# Reading a nanobody interface on an SCP2 domain protein

The target is an SCP2 sterol-binding domain-containing protein from Actinomycetes: MEALGRWGTPLLATGRGDDVFQPRWLTLALPALLRGATAEPPVELGIETDGLRMVLRIDEDGPHVFVRPDDQPETLLIAPPDVVVGFAAGTISPDQAATAGELRGDPDVLRAVFDITSRRHP

The starting binder is a 124-residue nanobody: QVQLVESGGGLVQAGGSLRLSCAASRRTDDLNYMAWFRQAPGKEREFVAKIFLLINYITYGDSVKGRFTISRDKGKNTVYLQMDSLKPEDTAVYYCAATSKFPVTDSADLFDYWGQGTQVTVSS

Co-folded model of the target and the binder:
């Protein structure tokens, strides 16, 4: 998992235009970016990007990402893939992510995820 | 520090095609984006296309979507812009740009490194 954080670009991009980005790759990339993040009580955030819906759950065991098209948490961030990555990396604020995309539900959930992420990425 | 050098500009008839290249002076592993901008006389720089290097996610400006294609050759530290179905309105100086920031908007102010530009002229 640790190897996915910086290797993702080389593995996802094997040369001139041959590898097409697939949003499912984020199920590996997001946990890698969030390595070490924990939450008690658990926090869940729905993420929809490039037509793929997934759930980010952070609990005592760390971050988990599931591809679950039918059962989303109440709070859902709909955003382009680069915005999702930047948010998970702690470099795009909750307000920036919501403006660049769309937030449904409770903004405090989005802020909670960002606060957890920011503690790992000063 | 990275230096960016554009090539491939020139004069072309409307409906024609050109391919621009942007060579980076070193590996781009520490950069987040490479992009193309353009500037017509008397106008501000306009976003053309960008590629998020971590996952190769590509974004196009509305005026070029469907006609232009950005791509890269990681082995050569080079980004390309294939320009098809060219119009006189595409006449501009085209600039390659790069940044280690996360530009959530398409503003040129968020890009740290710039090439000197290459002229593209589309005649009617």
């Amino acid at each position: 998992m640790e190897a996915l954080g910086r290797w993702g670009t080389p593995l996802l991009a094997t040369g001139r235009g041959d590898d097409v980005f697939q949003p499912r790759w984020l199920t590996l990339a997001l946990p890698a970016l969030l390595r070490g993040a924990t939450a008690e009580p658990p926090v869940e955030l729905g993420i929809e990007t490039d037509g793929l819906r997934m759930v980010l759950r952070i609990d005592e065991d760390g971050p988990h990402v599931f591809v679950r098209p039918d059962d989303q948490p109440e709070t859902l961030l709909i955003a382009p893939p680069d915005v999702v990555v930047g948010f998970a990396a702690g470099t795009i604020s909750p307000d920036q992510a919501a403006t660049a995309g769309e937030l449904r539900g409770d903004p405090d959930v989005l802020r909670a995820v960002f606060d957890i992420t920011s503690r790992r990425h000063p | 520090q990275v230096q960016l050098v554009e090539s491939g500009g020139g004069l072309v008839q409307a409906g024609g095609s050109l391919r621009l290249s942007c060579a980076a002076s070193r590996r781009t592993d520490d950069l987040n984006y490479m992009a193309w901008f353009r500037q017509a006389p008397g106008k501000e720089r306009e976003f053309v296309a960008k590629i998020f290097l971590l996952i190769n996610y590509i974004t196009y400006g509305d005026s070029v979507k469907g006609r232009f294609t950005i791509s890269r050759d990681k082995g050569k530290n080079t980004v390309y812009l294939q320009m098809d179905s060219l119009k006189p309105e595409d006449t501009a100086v085209y600039y390659c740009a790069a940044t280690s920031k996360f530009p959530v908007t398409d503003s040129a102010d968020l890009f740290d490194y710039w090439g000197q530009g290459t002229q593209v002229t589309v005649s009617s």

The site combines helical target residues, including Pro81, Asp82, Val85 and Gly86, with the target's loop residues Phe21, Thr91 and Ile92. In the binder's first recognition loop, CDR1, Tyr33 hydrogen-bonds to target Asp82. In CDR2, Phe52, Ile55, Asn56 and Tyr57 together cover target Leu12, Ala13, Phe21, Pro81, Asp82 and Val85. In CDR3, Phe102 lies against target Gly86, Thr91 and Ile92, and binder Val104 also meets that isoleucine.

All structures and binding effects here are computed predictions, plausible but unmeasured. Numbering runs sequentially along each chain, with no antibody scheme, and residues are the binder's unless assigned to the target. Each trial modifies the parent sequence, the best design so far.

## Trial 1

The binder with serine in place of Asp30 is predicted to be comparable to the parent sequence. Neither residue keeps in contact with the target, although the pose moves and Ile55 leaves target Leu12. The swap is not kept.

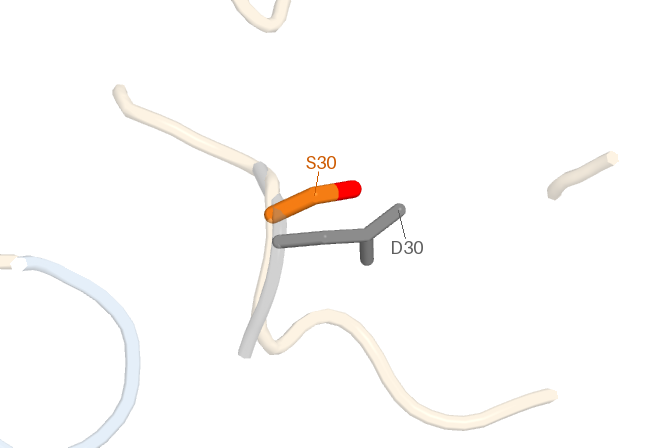
Serine (new, orange) in place of Asp30 (old, gray), with no target residue (blue in other close-ups) near enough to draw. These views use one predicted model apiece and draw its polar contacts as dashes; the description keeps to bonds found in a majority of the models.

## Trial 2

With alanine in place of Leu53 and isoleucine in place of Leu54, predicted affinity falls. Leu53 has no lasting contact, while Leu54 only grazes the target around its Gly8, Leu12 and Val85. The variant cannot be placed reliably, and such light contacts do not explain why. Both swaps are dropped.

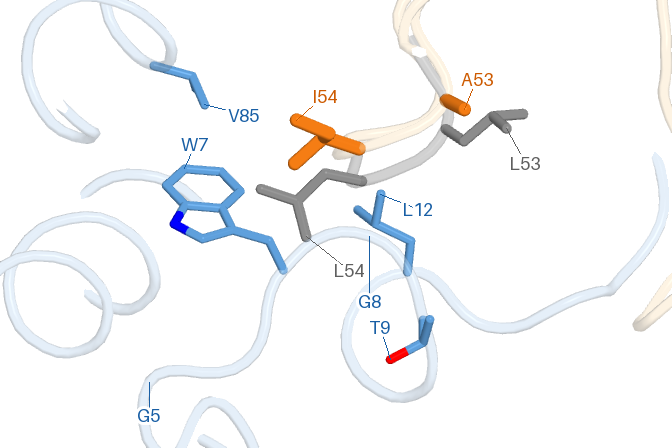
Alanine in place of Leu53 and isoleucine in place of Leu54, with target Trp7, Gly8, Leu12 and Val85.

## Trial 3

Leucine in place of Pro103 is a large predicted gain for binding. The proline has no steady partner, and the leucine merely brushes target Asp82, Val83 and Ile92. More happens elsewhere: Phe102 adds packing against target Val85 and Ala89, and binder Asn56 hydrogen-bonds to the backbone of target Asp19, though binder Ile55 loses target Leu12. Proline restricts the backbone, so removing it may let CDR3 settle more snugly. This variant becomes the parent sequence.

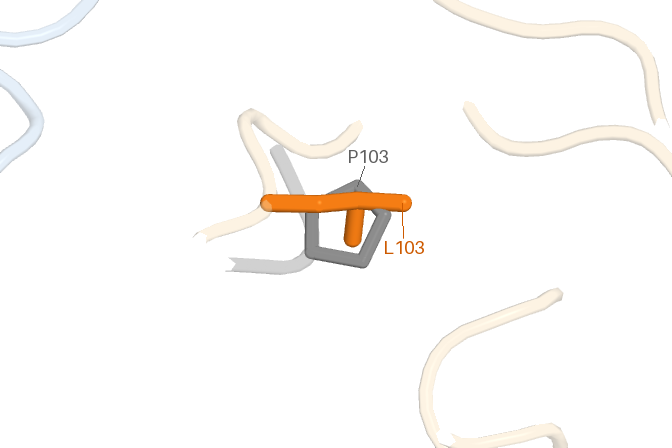
Leucine in place of Pro103, with no target residue near enough to draw.

## Trial 4

Against the parent sequence, histidine in place of Tyr33 with glycine in place of Phe102 is predicted to be far worse. No trustworthy pose emerges. Histidine may be too short to reproduce tyrosine's hydrogen bond to target Asp82, and glycine has no side chain to cover target Gly86, Ala89 and Ile92. Either loss could be responsible, and neither swap is kept.

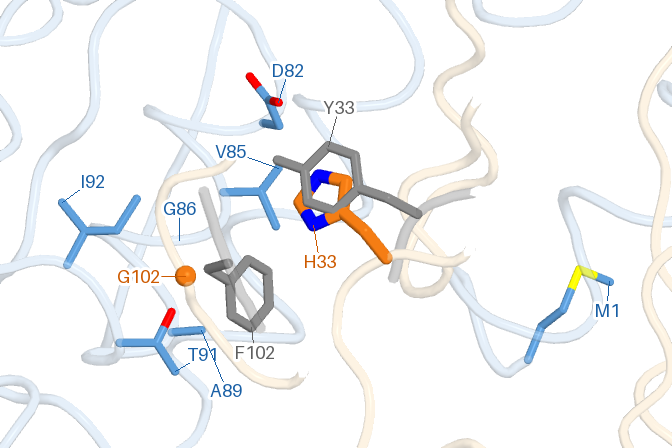
Histidine in place of Tyr33 and glycine in place of Phe102, with target Asp82, Val85, Gly86, Ala89 and Ile92.

## Trial 5

Swapped into the parent sequence, tyrosine in place of Phe52 and glycine in place of Leu54 severely impair modelled binding. Phe52 rests against target Asp82 and Val85, where an extra hydroxyl may not fit, and glycine may loosen CDR2. With the variant's pose uncertain, both ideas remain guesses. The parent sequence stands.

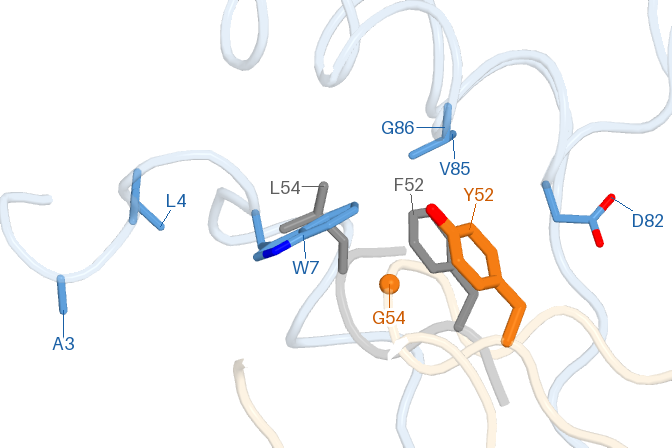
Tyrosine in place of Phe52 and glycine in place of Leu54, with target Trp7, Asp82 and Val85.

## Trial 6

The binder with lysine in place of Leu54 is predicted to be weaker than the parent sequence. Leucine skims target Leu12 and Val85, whereas lysine lies against target Trp7. The new contact may not repay the cost of bringing a charge onto a largely nonpolar patch. The swap is discarded.

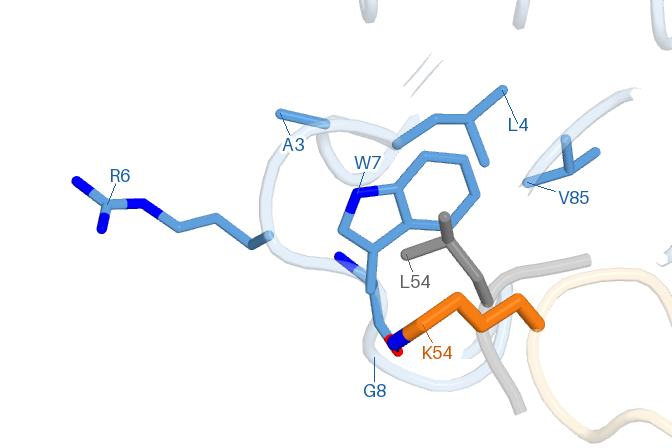
Lysine in place of Leu54, with target Leu4, Arg6, Trp7 and Val85.

## Trial 7

With methionine in place of Leu54 and alanine in place of Val104, predicted affinity rises. Methionine reaches target Trp7 as lysine does, but is uncharged, and its flexible, sulfur-bearing chain generally suits aromatic rings. Alanine keeps valine's contact with target Ile92 and gives up target Ala100. The credit cannot be divided, and both swaps enter the parent sequence.

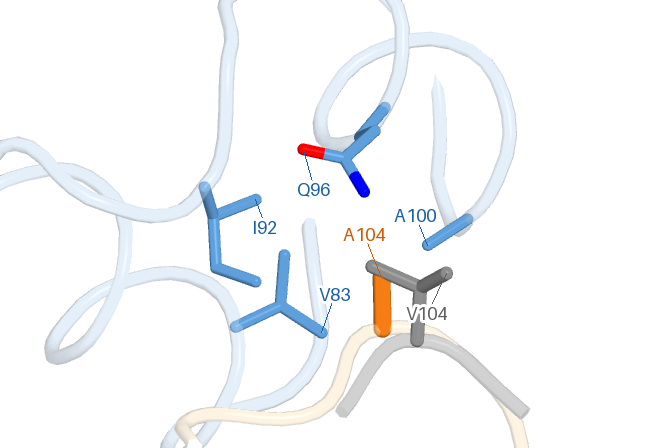
Alanine in place of Val104, with target Val83, Ile92, Gln96 and Ala100.

## Trial 8

Glutamine in place of Tyr33 with tryptophan in place of Tyr57 is a large predicted loss for binding. Both tyrosines meet target Asp82, and Tyr57 also lies against target Phe21 and Pro81. The variant has no dependable pose, perhaps because the aspartate's surroundings are disturbed. Neither swap carries forward.

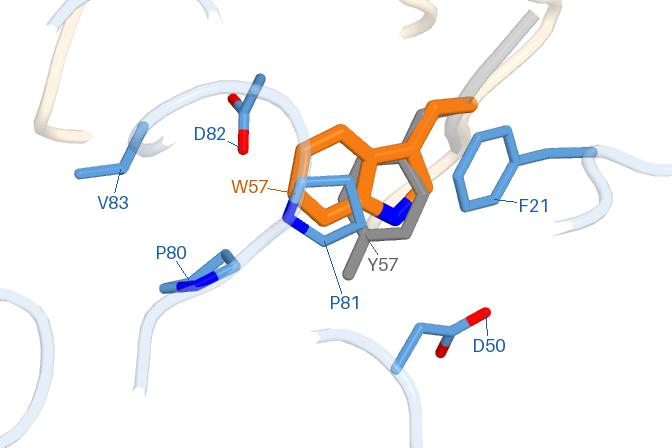
Tryptophan in place of Tyr57, laid onto the earlier design's pose, with target Phe21, Pro80, Pro81 and Asp82.

## Trial 9

Compared with the parent sequence, tryptophan in place of Tyr57 with lysine in place of Leu103 is modelled as far worse. Tryptophan keeps the tyrosine's partners and adds target Pro80, while lysine loses the light touch on target Val83 and Ile92. The binder shifts: Ile55 gains target Val85, but binder Lys50 loses a salt bridge to target Asp82, and binder Phe102 leaves target Ala89. Either the bulk or the charge could drive this, and both swaps are dropped.

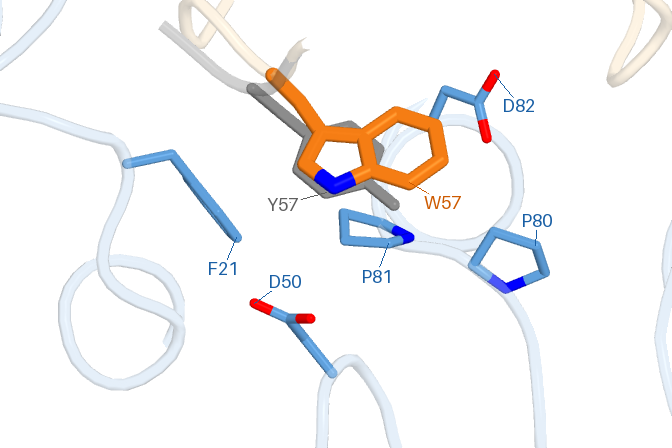
Tryptophan in place of Tyr57, with target Phe21, Asp50, Pro80, Pro81 and Asp82.

## Trial 10

Introduced into the parent sequence, glutamine in place of Ser100 leaves predicted binding about the same. Neither side chain engages the target consistently, which probably explains the indifference. Serine stays.

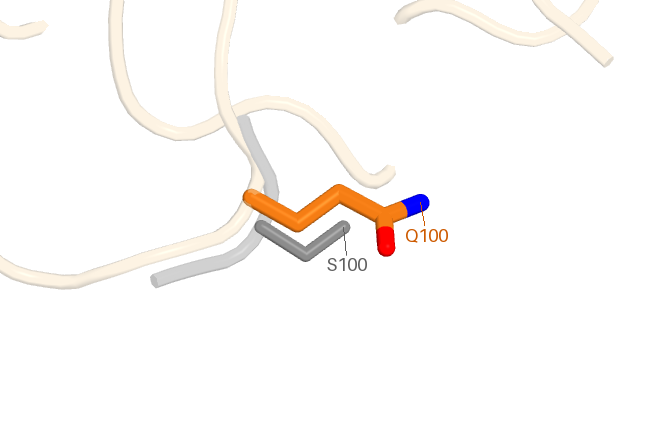
Glutamine in place of Ser100, with no target residue near enough to draw.

## Trial 11

The binder with phenylalanine in place of Tyr57 and tyrosine in place of Phe102 is expected to be weaker than the parent sequence. Both rings keep their partners, with position 57 adding target Pro80 and position 102 adding target Val85. The contacts therefore do not explain the loss, or show which hydroxyl change matters. The pair is set aside.

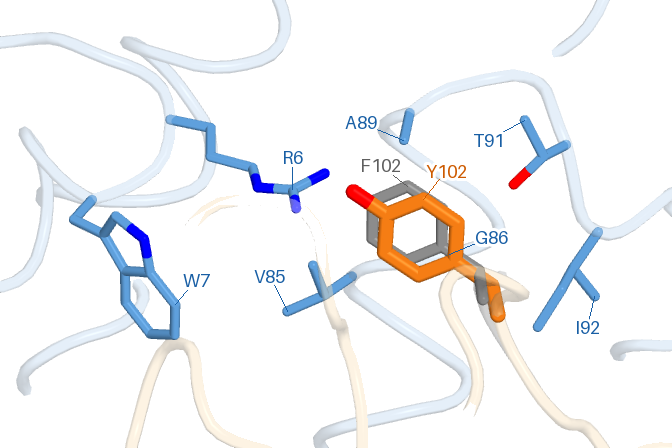
Tyrosine in place of Phe102, with target Val85, Gly86, Ala89, Thr91 and Ile92.

## Trial 12

With phenylalanine in place of Tyr33, computed affinity falls sharply. The ring still rests on target Asp82, but the hydrogen bond is gone. Because only a hydroxyl is removed, this is good evidence that the bond matters in the prediction. Tyrosine stays.

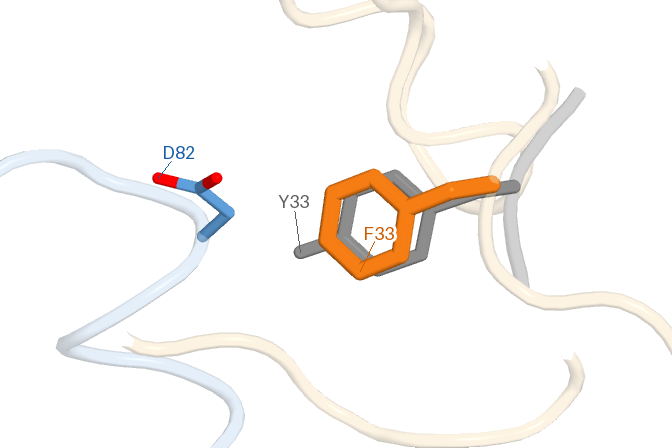
Phenylalanine in place of Tyr33, with target Asp82.

## Trial 13

Tyrosine in place of Asn56 with arginine in place of Tyr57 is a heavy loss for predicted binding. In the current parent sequence, Asn56 only brushes target Asp19 and Phe21. Arginine may be a poor substitute for a ring lying on target Phe21 and Pro81, but the variant cannot be positioned with confidence and neither swap is isolated. Both are dropped.

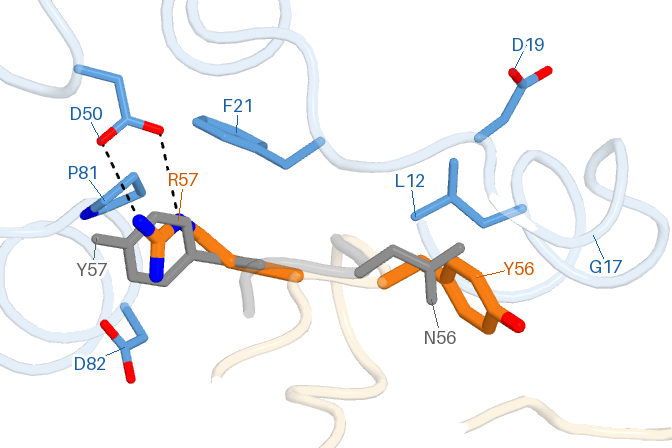
Tyrosine in place of Asn56 and arginine in place of Tyr57, with target Asp19, Phe21, Pro81 and Asp82.

## Trial 14

Set against the parent sequence, aspartate in place of Asn32 with valine in place of Ala104 is predicted to be far worse. Where asparagine has no stable contact, aspartate forms a salt bridge with target Arg6, and valine regains target Ala100. These additions do not account for the decline, although salt bridges often fail to repay the cost of stripping water from their charges. Neither swap is kept.

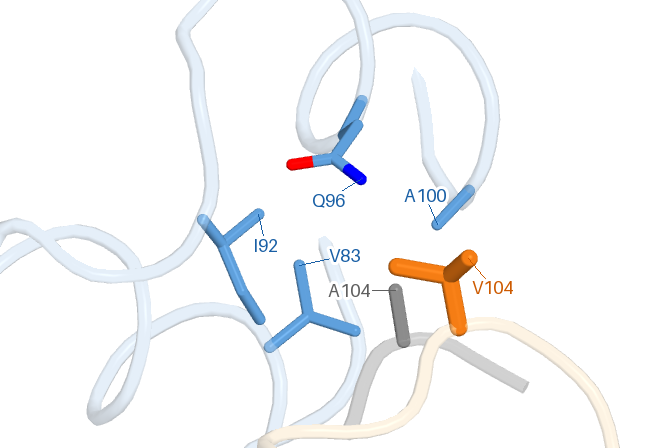
Valine in place of Ala104, with target Val83, Ile92, Gln96 and Ala100.

## Trial 15

Swapped into the parent sequence, threonine in place of Ile58 and valine in place of Ala104 impair predicted binding. Position 58 makes no lasting contact either way, and valine again reaches target Ala100 as well as target Ile92. Together with trials 7 and 14, this suggests that alanine fits better, though position 104 never changes alone. The parent sequence stands.

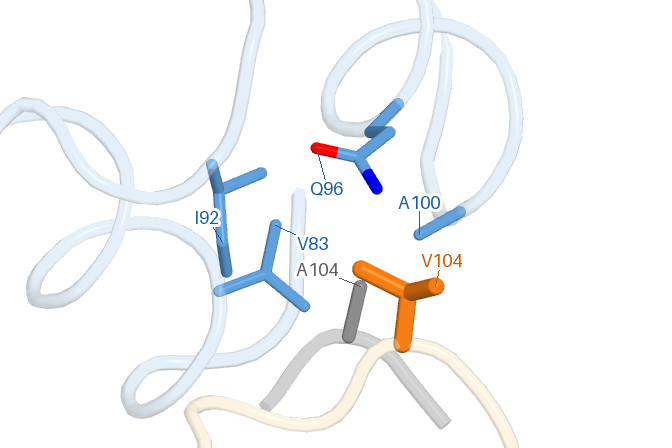
Valine in place of Ala104, beside target Val83, Ile92, Gln96 and Ala100.

## Trial 16

The binder with valine in place of Ile55 is modelled as weaker than the parent sequence. The shorter side chain keeps target Phe21 but trades target Pro81 for target Leu12, and the pose moves. Isoleucine's extra carbon may help seat CDR2, and it is retained.

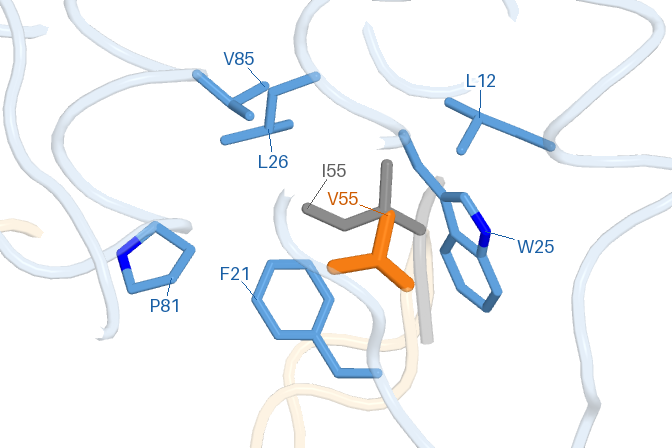
Valine in place of Ile55, with target Leu12, Phe21, Trp25 and Pro81.

## Trial 17

With arginine in place of Tyr33, predicted affinity drops steeply. Arginine could in principle pair with target Asp82, yet no reliable pose results. The position seems to need tyrosine's precisely placed hydroxyl more than an opposite charge. The swap is rejected.

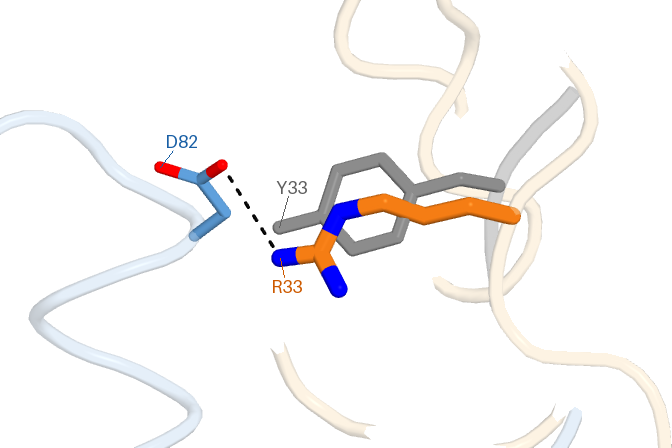
Arginine in place of Tyr33, with target Asp82.

## The resulting design

The best design carries methionine in place of Leu54, leucine in place of Pro103 and alanine in place of Val104. It is predicted to bind far better than the starting nanobody, with a confidently modelled interface.

Its sequence is: QVQLVESGGGLVQAGGSLRLSCAASRRTDDLNYMAWFRQAPGKEREFVAKIFLMINYITYGDSVKGRFTISRDKGKNTVYLQMDSLKPEDTAVYYCAATSKFLATDSADLFDYWGQGTQVTVSS

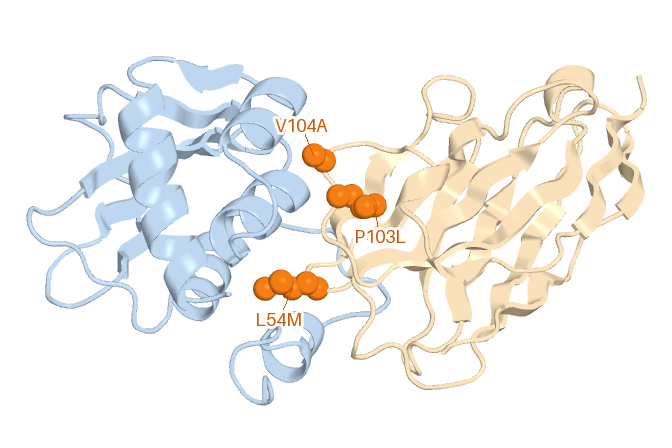
The whole final complex, with the target pale blue, the binder pale orange and the side chains that differ from the start as orange spheres.

## What this target wants

The predictions favor a binder that surrounds target Asp82, with a hydrogen bond from Tyr33, a salt bridge from Lys50 and aromatic packing from Phe52 and Tyr57. Around this center they favor nonpolar side chains: Ile55 on target Phe21 and Pro81, binder Met54 on target Trp7, and binder Phe102 across target Gly86, Ala89, Thr91 and Ile92. Leucine is strongly preferred to proline at binder position 103, while the support for Met54 and a small Ala104 comes from paired swaps.

The predictions argue against replacing Tyr33, shortening Ile55 or putting lysine at position 54. Less directly, they discourage altering the rings at positions 52, 57 and 102. They also give no reason to pursue extra contacts for their own sake, since several variants gain a partner and are still expected to bind less well.